An arginine-rich helix sets a binder a twofold chemical problem: its long, charged side chains are comfortable in water, while the valine and leucine beside them are not. Here a nanobody faces such a site, with its adjoining loops, on the bacterial small ribosomal subunit protein bS18. All structures and binding outcomes below come from prediction, and none from measurement.

Target sequence: MREFEGEGRGFGGSERGGRRRAKSLPADQFIDYKDAEFLKKFVTEQGRMLPQRLTGASAMQQREIKRAVRRARVLGLLP

Starting nanobody: DVQLVESGGGLVQAGGSLRLSCAASGFTFSNSVMFWGRQAPGKGREWVSGIEPDGSHTAYASSVKGRFTISRDNAKNTLYLQMNNLKPEDTALYYCAKLQDDYPDWWDYWGQGTQVTVSS

Computed backbone of the complex, before any changes:
Amino acid sequence: MREFEGEGRGFGGSERGGRRRAKSLPADQFIDYKDAEFLKKFVTEQGRMLPQRLTGASAMQQREIKRAVRRARVLGLLP
Amino acid sequence: DVQLVESGGGLVQAGGSLRLSCAASGFTFSNSVMFWGRQAPGKGREWVSGIEPDGSHTAYASSVKGRFTISRDNAKNTLYLQMNNLKPEDTALYYCAKLQDDYPDWWDYWGQGTQVTVSS
């Protein structure tokens, strides 16, 4: 069995201000796999998913974003 | 359990055509994003084409766009890849895959593959 999605390691820094509540997602944020501009905010230049502490997403939202990113990729909507 | 069985591979001359099929079972095919991948001998795996559950959106790697067409028949639980104007660089083991998005950290499901060999 083969896989096209790489598993991201925690990346990061100890940068403070950039990962705070100012970047928290609203609880009712709609997560759409077709919205590539939105999804690009949650991946690095290398295409790895940002860890939850950097996305500002709840645990449920983080899973939804990861699912959306994977789907977008296999449908050619994200690189 | 999920089963994906590819067929339709073979030896073909450059410029020729082949149609690959993938018979799917063990899951609700009509609810699944499906895609084709390929791996040439001694090389890494490469995404080729993907399709939405209802067939409303398709996508292709730049190397095959305009030559390959992905399609699906949800009544027959079958995924297809029509390959036209084949080139020697298309030589690879082609496999059908089902996106696993219920558990995003888990691997996708893949078939065993069907060999396509393009001679000049």

Residues are numbered sequentially along each chain, not by an antibody scheme. The starting nanobody is the first running best.

## Step 1: Isoleucine in CDR2

What does E52→I do to the binder? It ranks far lower and is dropped. E52 hydrogen-bonds to target Y33 and rests against target L75, whereas the variant has no reliably modelled pose. Isoleucine's side chain cannot hydrogen-bond, which may explain the loss.

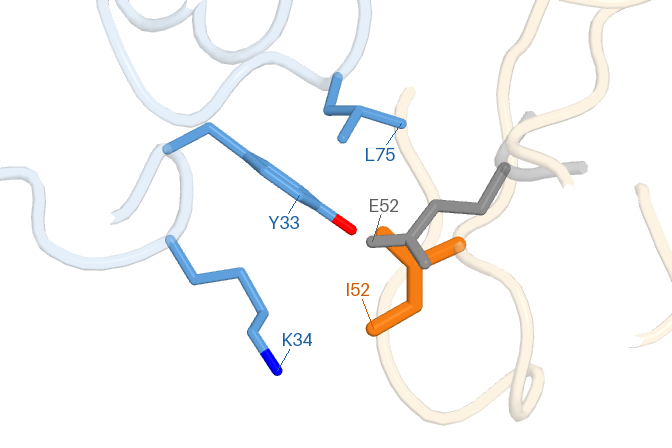
E52→I near target Y33, K34 and L75, with the old side chain gray, the new one orange and target residues blue. Here and below, any dashes link polar atoms that lie close in one sampled model; the description keeps to bonds found in a majority of the models.

## Step 2: An amide at 99

How does L99→Q fare? It brings a large predicted loss. Binder L99 lies against target R70, R71 and V74, and with glutamine no dependable complex emerges. A polar amide probably suits the valine and the arginines' hydrocarbon stems poorly.

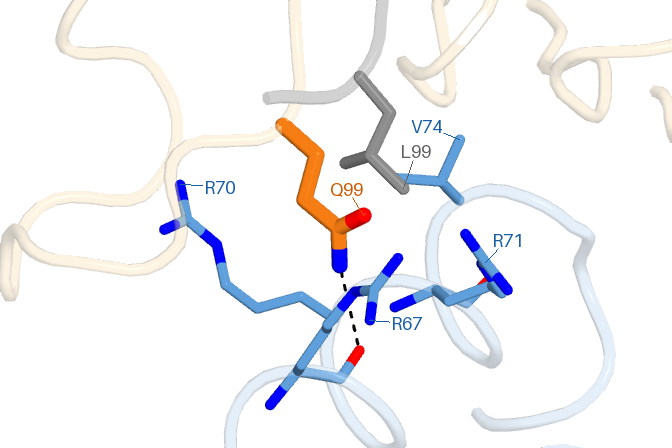
L99→Q beside target R67, R70, R71 and V74.

## Step 3: Aromatics for aspartates

What follows from D105→Y with D108→W? The pair is predicted to impair binding severely. Binder D105 and D108 form salt bridges with target K66 and R70, respectively. Neutral rings cannot replace that charge pairing, a likely reason the variant cannot be placed with confidence.

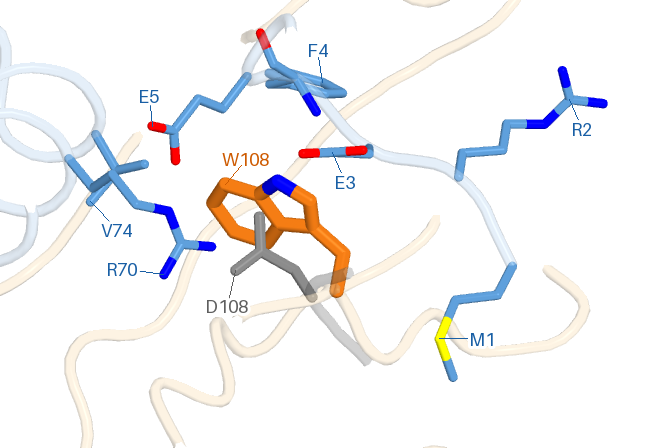
D108→W laid onto the earlier pose, near target R70, V74 and the target's N-terminal residues.

## Step 4: Acids of different length

What if E52→D accompanies D101→E? The ranking is about level, so the running best stays. In a shifted pose, binder D52 keeps the hydrogen bond to target Y33 and adds a salt bridge to target K34. Binder E101 gives up a backbone hydrogen bond to target R67 but pairs with both R67 and R71. Preserved charge may be why the swaps are tolerated.

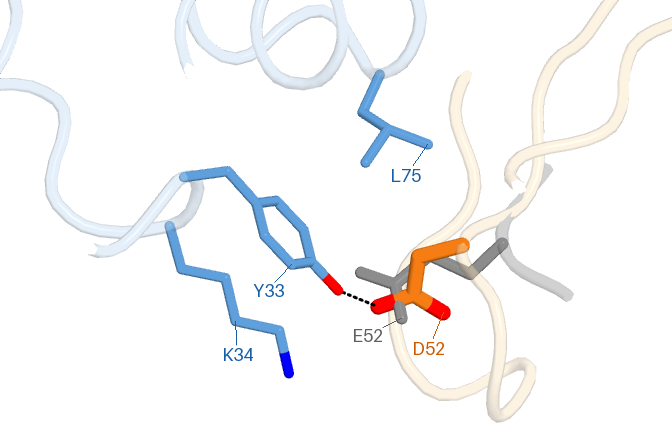
E52→D with target Y33, K34 and L75.

## Step 5: Replacing CDR3 rings

Where do Y103→D and W106→L leave the design? It is a far better predicted binder and becomes the running best. Both old rings only graze target R70. Now binder D103 forms a salt bridge with target R63, as does D105, while binder L106 and P104 make backbone hydrogen bonds to target R70 and K66, respectively. Binder Q100 loses its backbone bond to R70. The loop seems to match the basic helix better, though neither mutation can be credited alone.

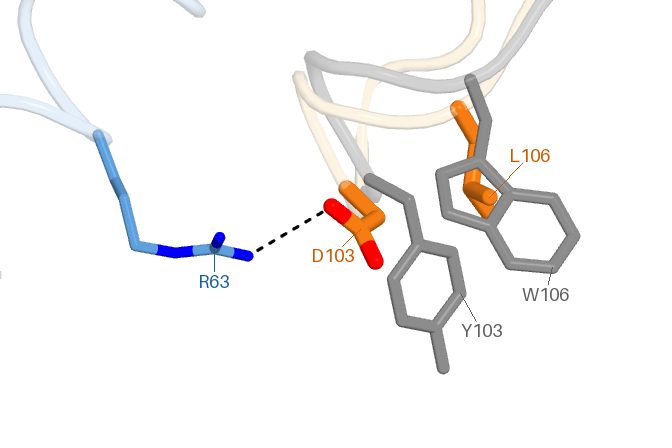
Y103→D and W106→L, shown with target R63.

## Step 6: Tryptophan at 101

How does D101→W compare? It is predicted to be highly damaging. Binder D101 has a backbone hydrogen bond to target R67 and a salt bridge with target R71. Tryptophan merely leans on both arginines, suggesting that bulk is no substitute for these polar links.

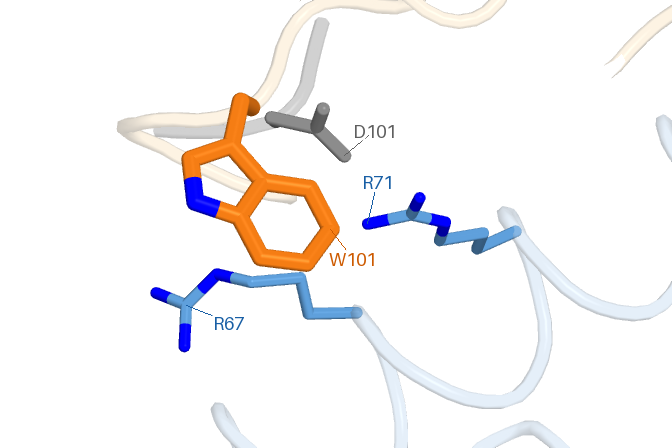
D101→W next to target R67 and R71.

## Step 7: Removing a methyl group

Does A59→G matter? It is predicted to improve binding and is carried forward. Binder A59 sits against target L75, which glycine hardly reaches. Elsewhere, binder H57 meets target L77 and Q100 regains its backbone bond to target R70, while P104 loses its own to target K66. A subtle resettling may help, but the contacts give no clear cause.

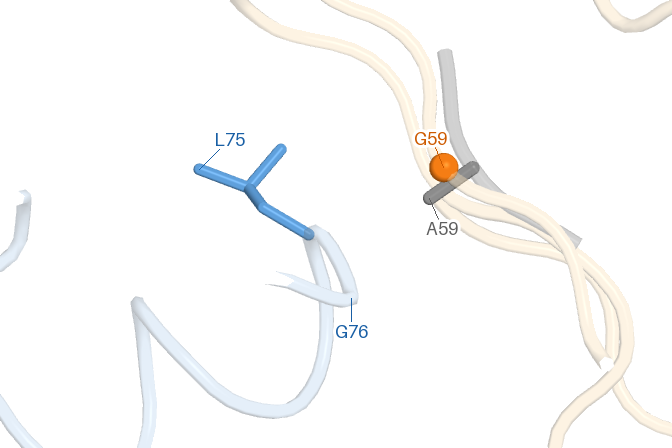
A59→G beside target L75 and G76.

## Step 8: Glycine and histidine in CDR3

What comes of D102→G plus P104→H? The result is a poorer predicted binder. Position 102 stays marginal, but P104's packing against target R63, K66 and R67 gives way to a backbone hydrogen bond from H104 to target R70. Binder D101 and D105 also lose their salt bridges. Adding glycine and removing proline could each loosen the loop.

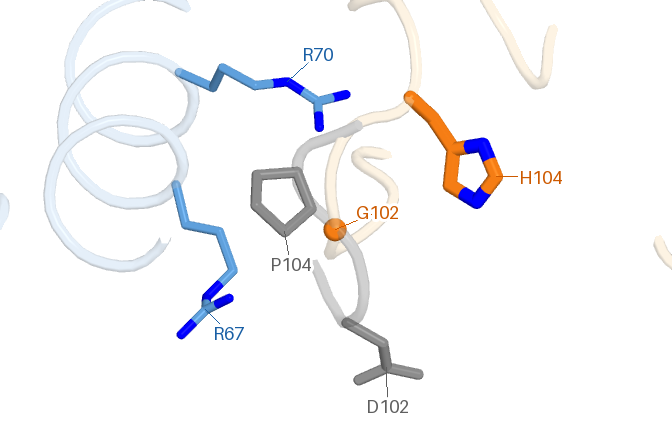
P104→H and D102→G near target R67 and R70, with the old binder laid onto the new pose.

## Step 9: Valine at 53

And P53→V? The ranking is essentially unchanged, and the mutation is not kept. Either residue only brushes target R71, as fits a peripheral position, although binder E52 stops packing against target Y33.

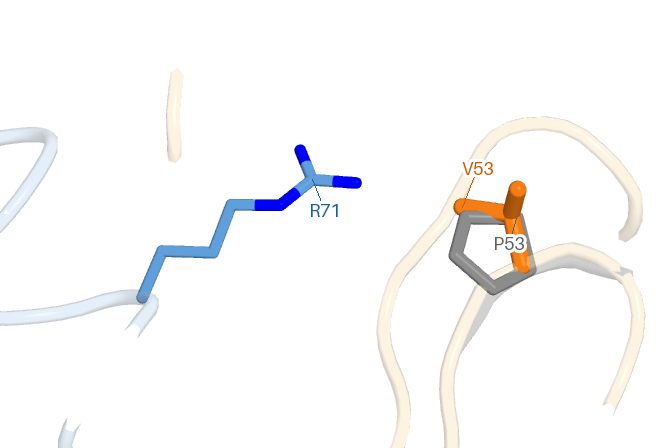
P53→V near target R71, with the old binder laid onto the new pose.

## Step 10: Serine at 108

What is the effect of D108→S? It ranks lower. The salt bridge to target R70 disappears, and serine finds no lasting partner. Binder W107 now meets R70, but D103 loses target R63 and P104 loses its packing against target R63 and K66. The aspartate therefore appears to help seat the wider loop.

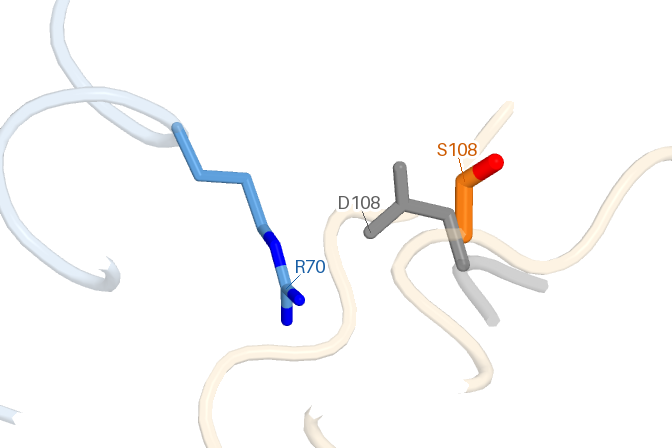
D108→S with target R70.

## Step 11: A charge at 99

How does L99→K turn out? The predicted loss is large. Leucine's contacts with target R70, R71 and V74 give way to an uncertain pose. Lysine would put positive charge among arginines, but neutral glutamine also fares badly, so lost hydrophobic packing is the likelier common cause.

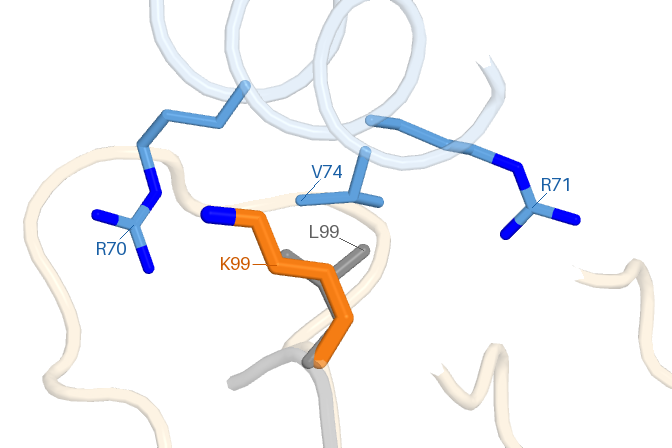
L99→K laid onto the earlier pose, beside target R70, R71 and V74.

## Step 12: Positions 50 and 99

What happens when G50→L is paired with L99→Q? The variant ranks far lower, with no trustworthy placement. Binder G50 lies just within reach of target V74 and L75, and L99 covers target R70, R71 and V74. Since L99→Q alone is very damaging in step 2, the effect of G50→L remains unknown.

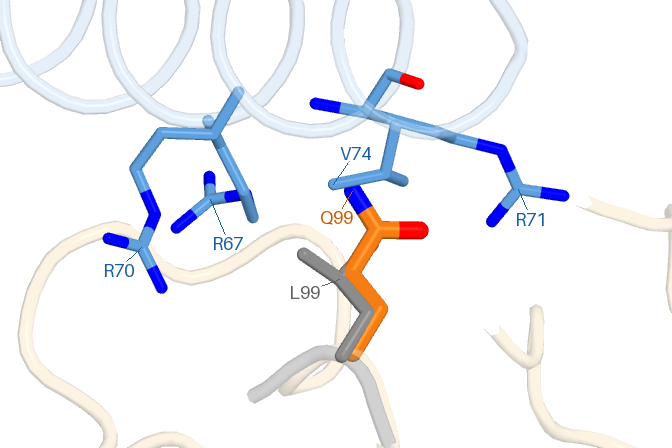
L99→Q laid onto the earlier pose, among target R67, R70, R71 and V74.

## Step 13: Positions 105 and 108 in a new background

How do D105→Y and D108→W behave in the present running best? They again make a far poorer predicted binder. Salt bridges to target R63, K66 and R70 vanish. Binder Y105 holds no stable contact, while W108 settles against target V74 and W107 against target R70. This new packing apparently cannot repay the lost charge pairing.

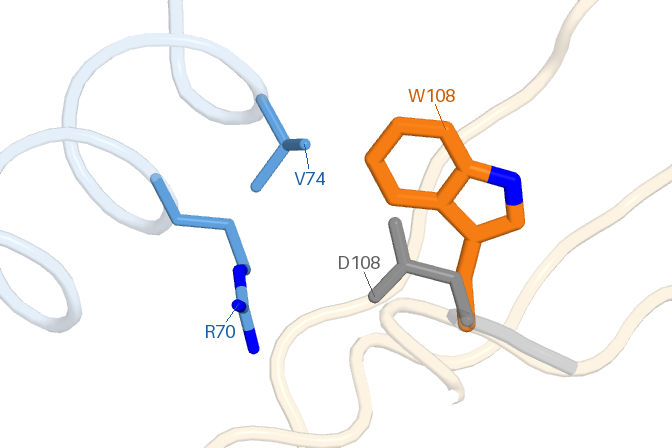
D108→W near target R70 and V74.

## Step 14: Shorter side chains

What do E52→D and Q100→N do together? They are predicted to impair binding. Binder D52 keeps target Y33 and L75 but lacks the salt bridge that E52 by now makes with target R71. Binder N100 loses the backbone bond to target R70, H57 lets go of target L75, and D103 of target R63. Shorter reach may matter, but E52→D is tolerated in step 4's pairing, so the cause is unresolved.

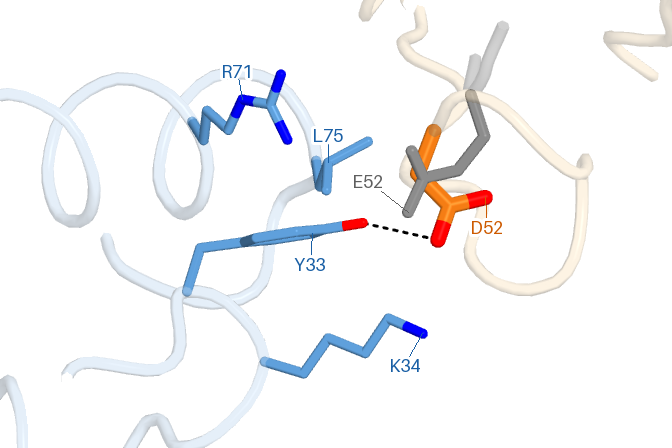
E52→D among target Y33, K34, R71 and L75.

## Step 15: Larger residues at 33 and 103

Where does V33→L with D103→Y rank? Far below the running best. Binder L33 adds target V74 to valine's contacts with R71 and L75, but Y103 forfeits the salt bridge to target R63. Binder E52 also switches from target R71 to K34. Losing the acid is a plausible cause, consistent with step 5, though leucine may contribute.

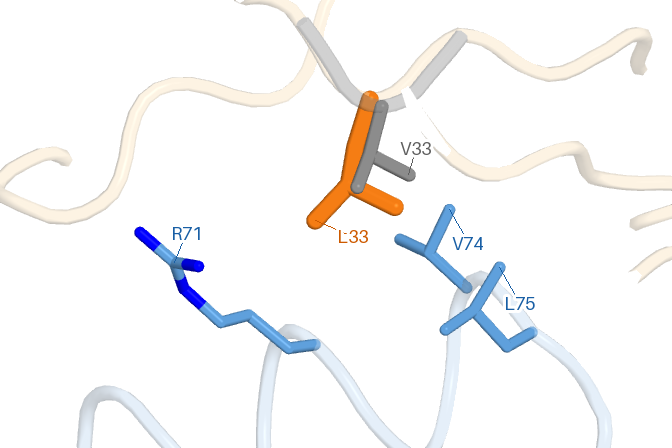
V33→L beside target R71, V74 and L75.

## Step 16: Glutamate and proline in CDR3

What results from D102→E and W107→P? They give a predicted gain, and both are kept. Binder E102, like the aspartate, scarcely meets target R67. P107 skims target R70 where tryptophan has no persistent contact, and binder Q100 loses its backbone bond to R70. These contacts do not explain the gain.

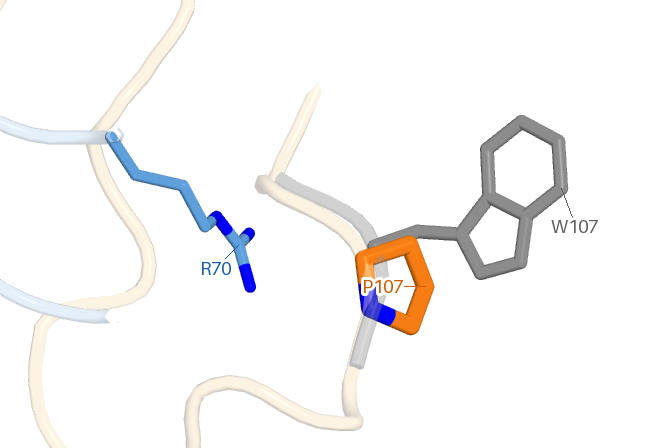
W107→P near target R70.

## What this target wants

The best design overall carries A59→G, D102→E, Y103→D, W106→L and W107→P. It ranks far above the start and has a confidently predicted interface.

Its sequence: DVQLVESGGGLVQAGGSLRLSCAASGFTFSNSVMFWGRQAPGKGREWVSGIEPDGSHTGYASSVKGRFTISRDNAKNTLYLQMNNLKPEDTALYYCAKLQDEDPDLPDYWGQGTQVTVSS

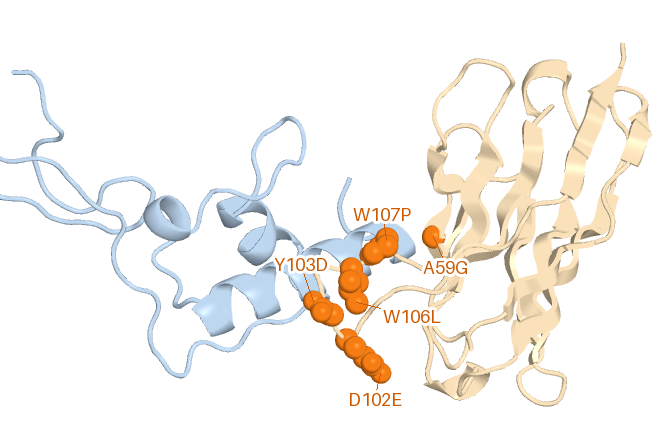
The whole final complex, with the target pale blue, the binder pale orange and side chains that differ from the start as orange spheres.

The predictions favor an acidic CDR3 along the basic helix. Binder D103 pairs with target R63, D105 with R63 and K66, and D108 with R70. Binder D101, P104 and L106 add backbone hydrogen bonds, and the proline also lies against the helix. In CDR2 they favor an acid at 52, where glutamate reaches both target Y33 and R71.

Beside these charges, the predictions favor hydrophobic cover for target V74 and L75. Leucine at binder position 99 has the clearest support. Binder V33, F35, W47 and H57 complete the patch, the last two also hydrogen-bonding to the target backbone, though none is varied alone. Glycine is preferred to alanine at binder position 59.

The predictions disfavor glutamine or lysine at 99, isoleucine at 52, and trading the binder's salt-bridging aspartates for neutral residues, even aromatic ones that offer new packing.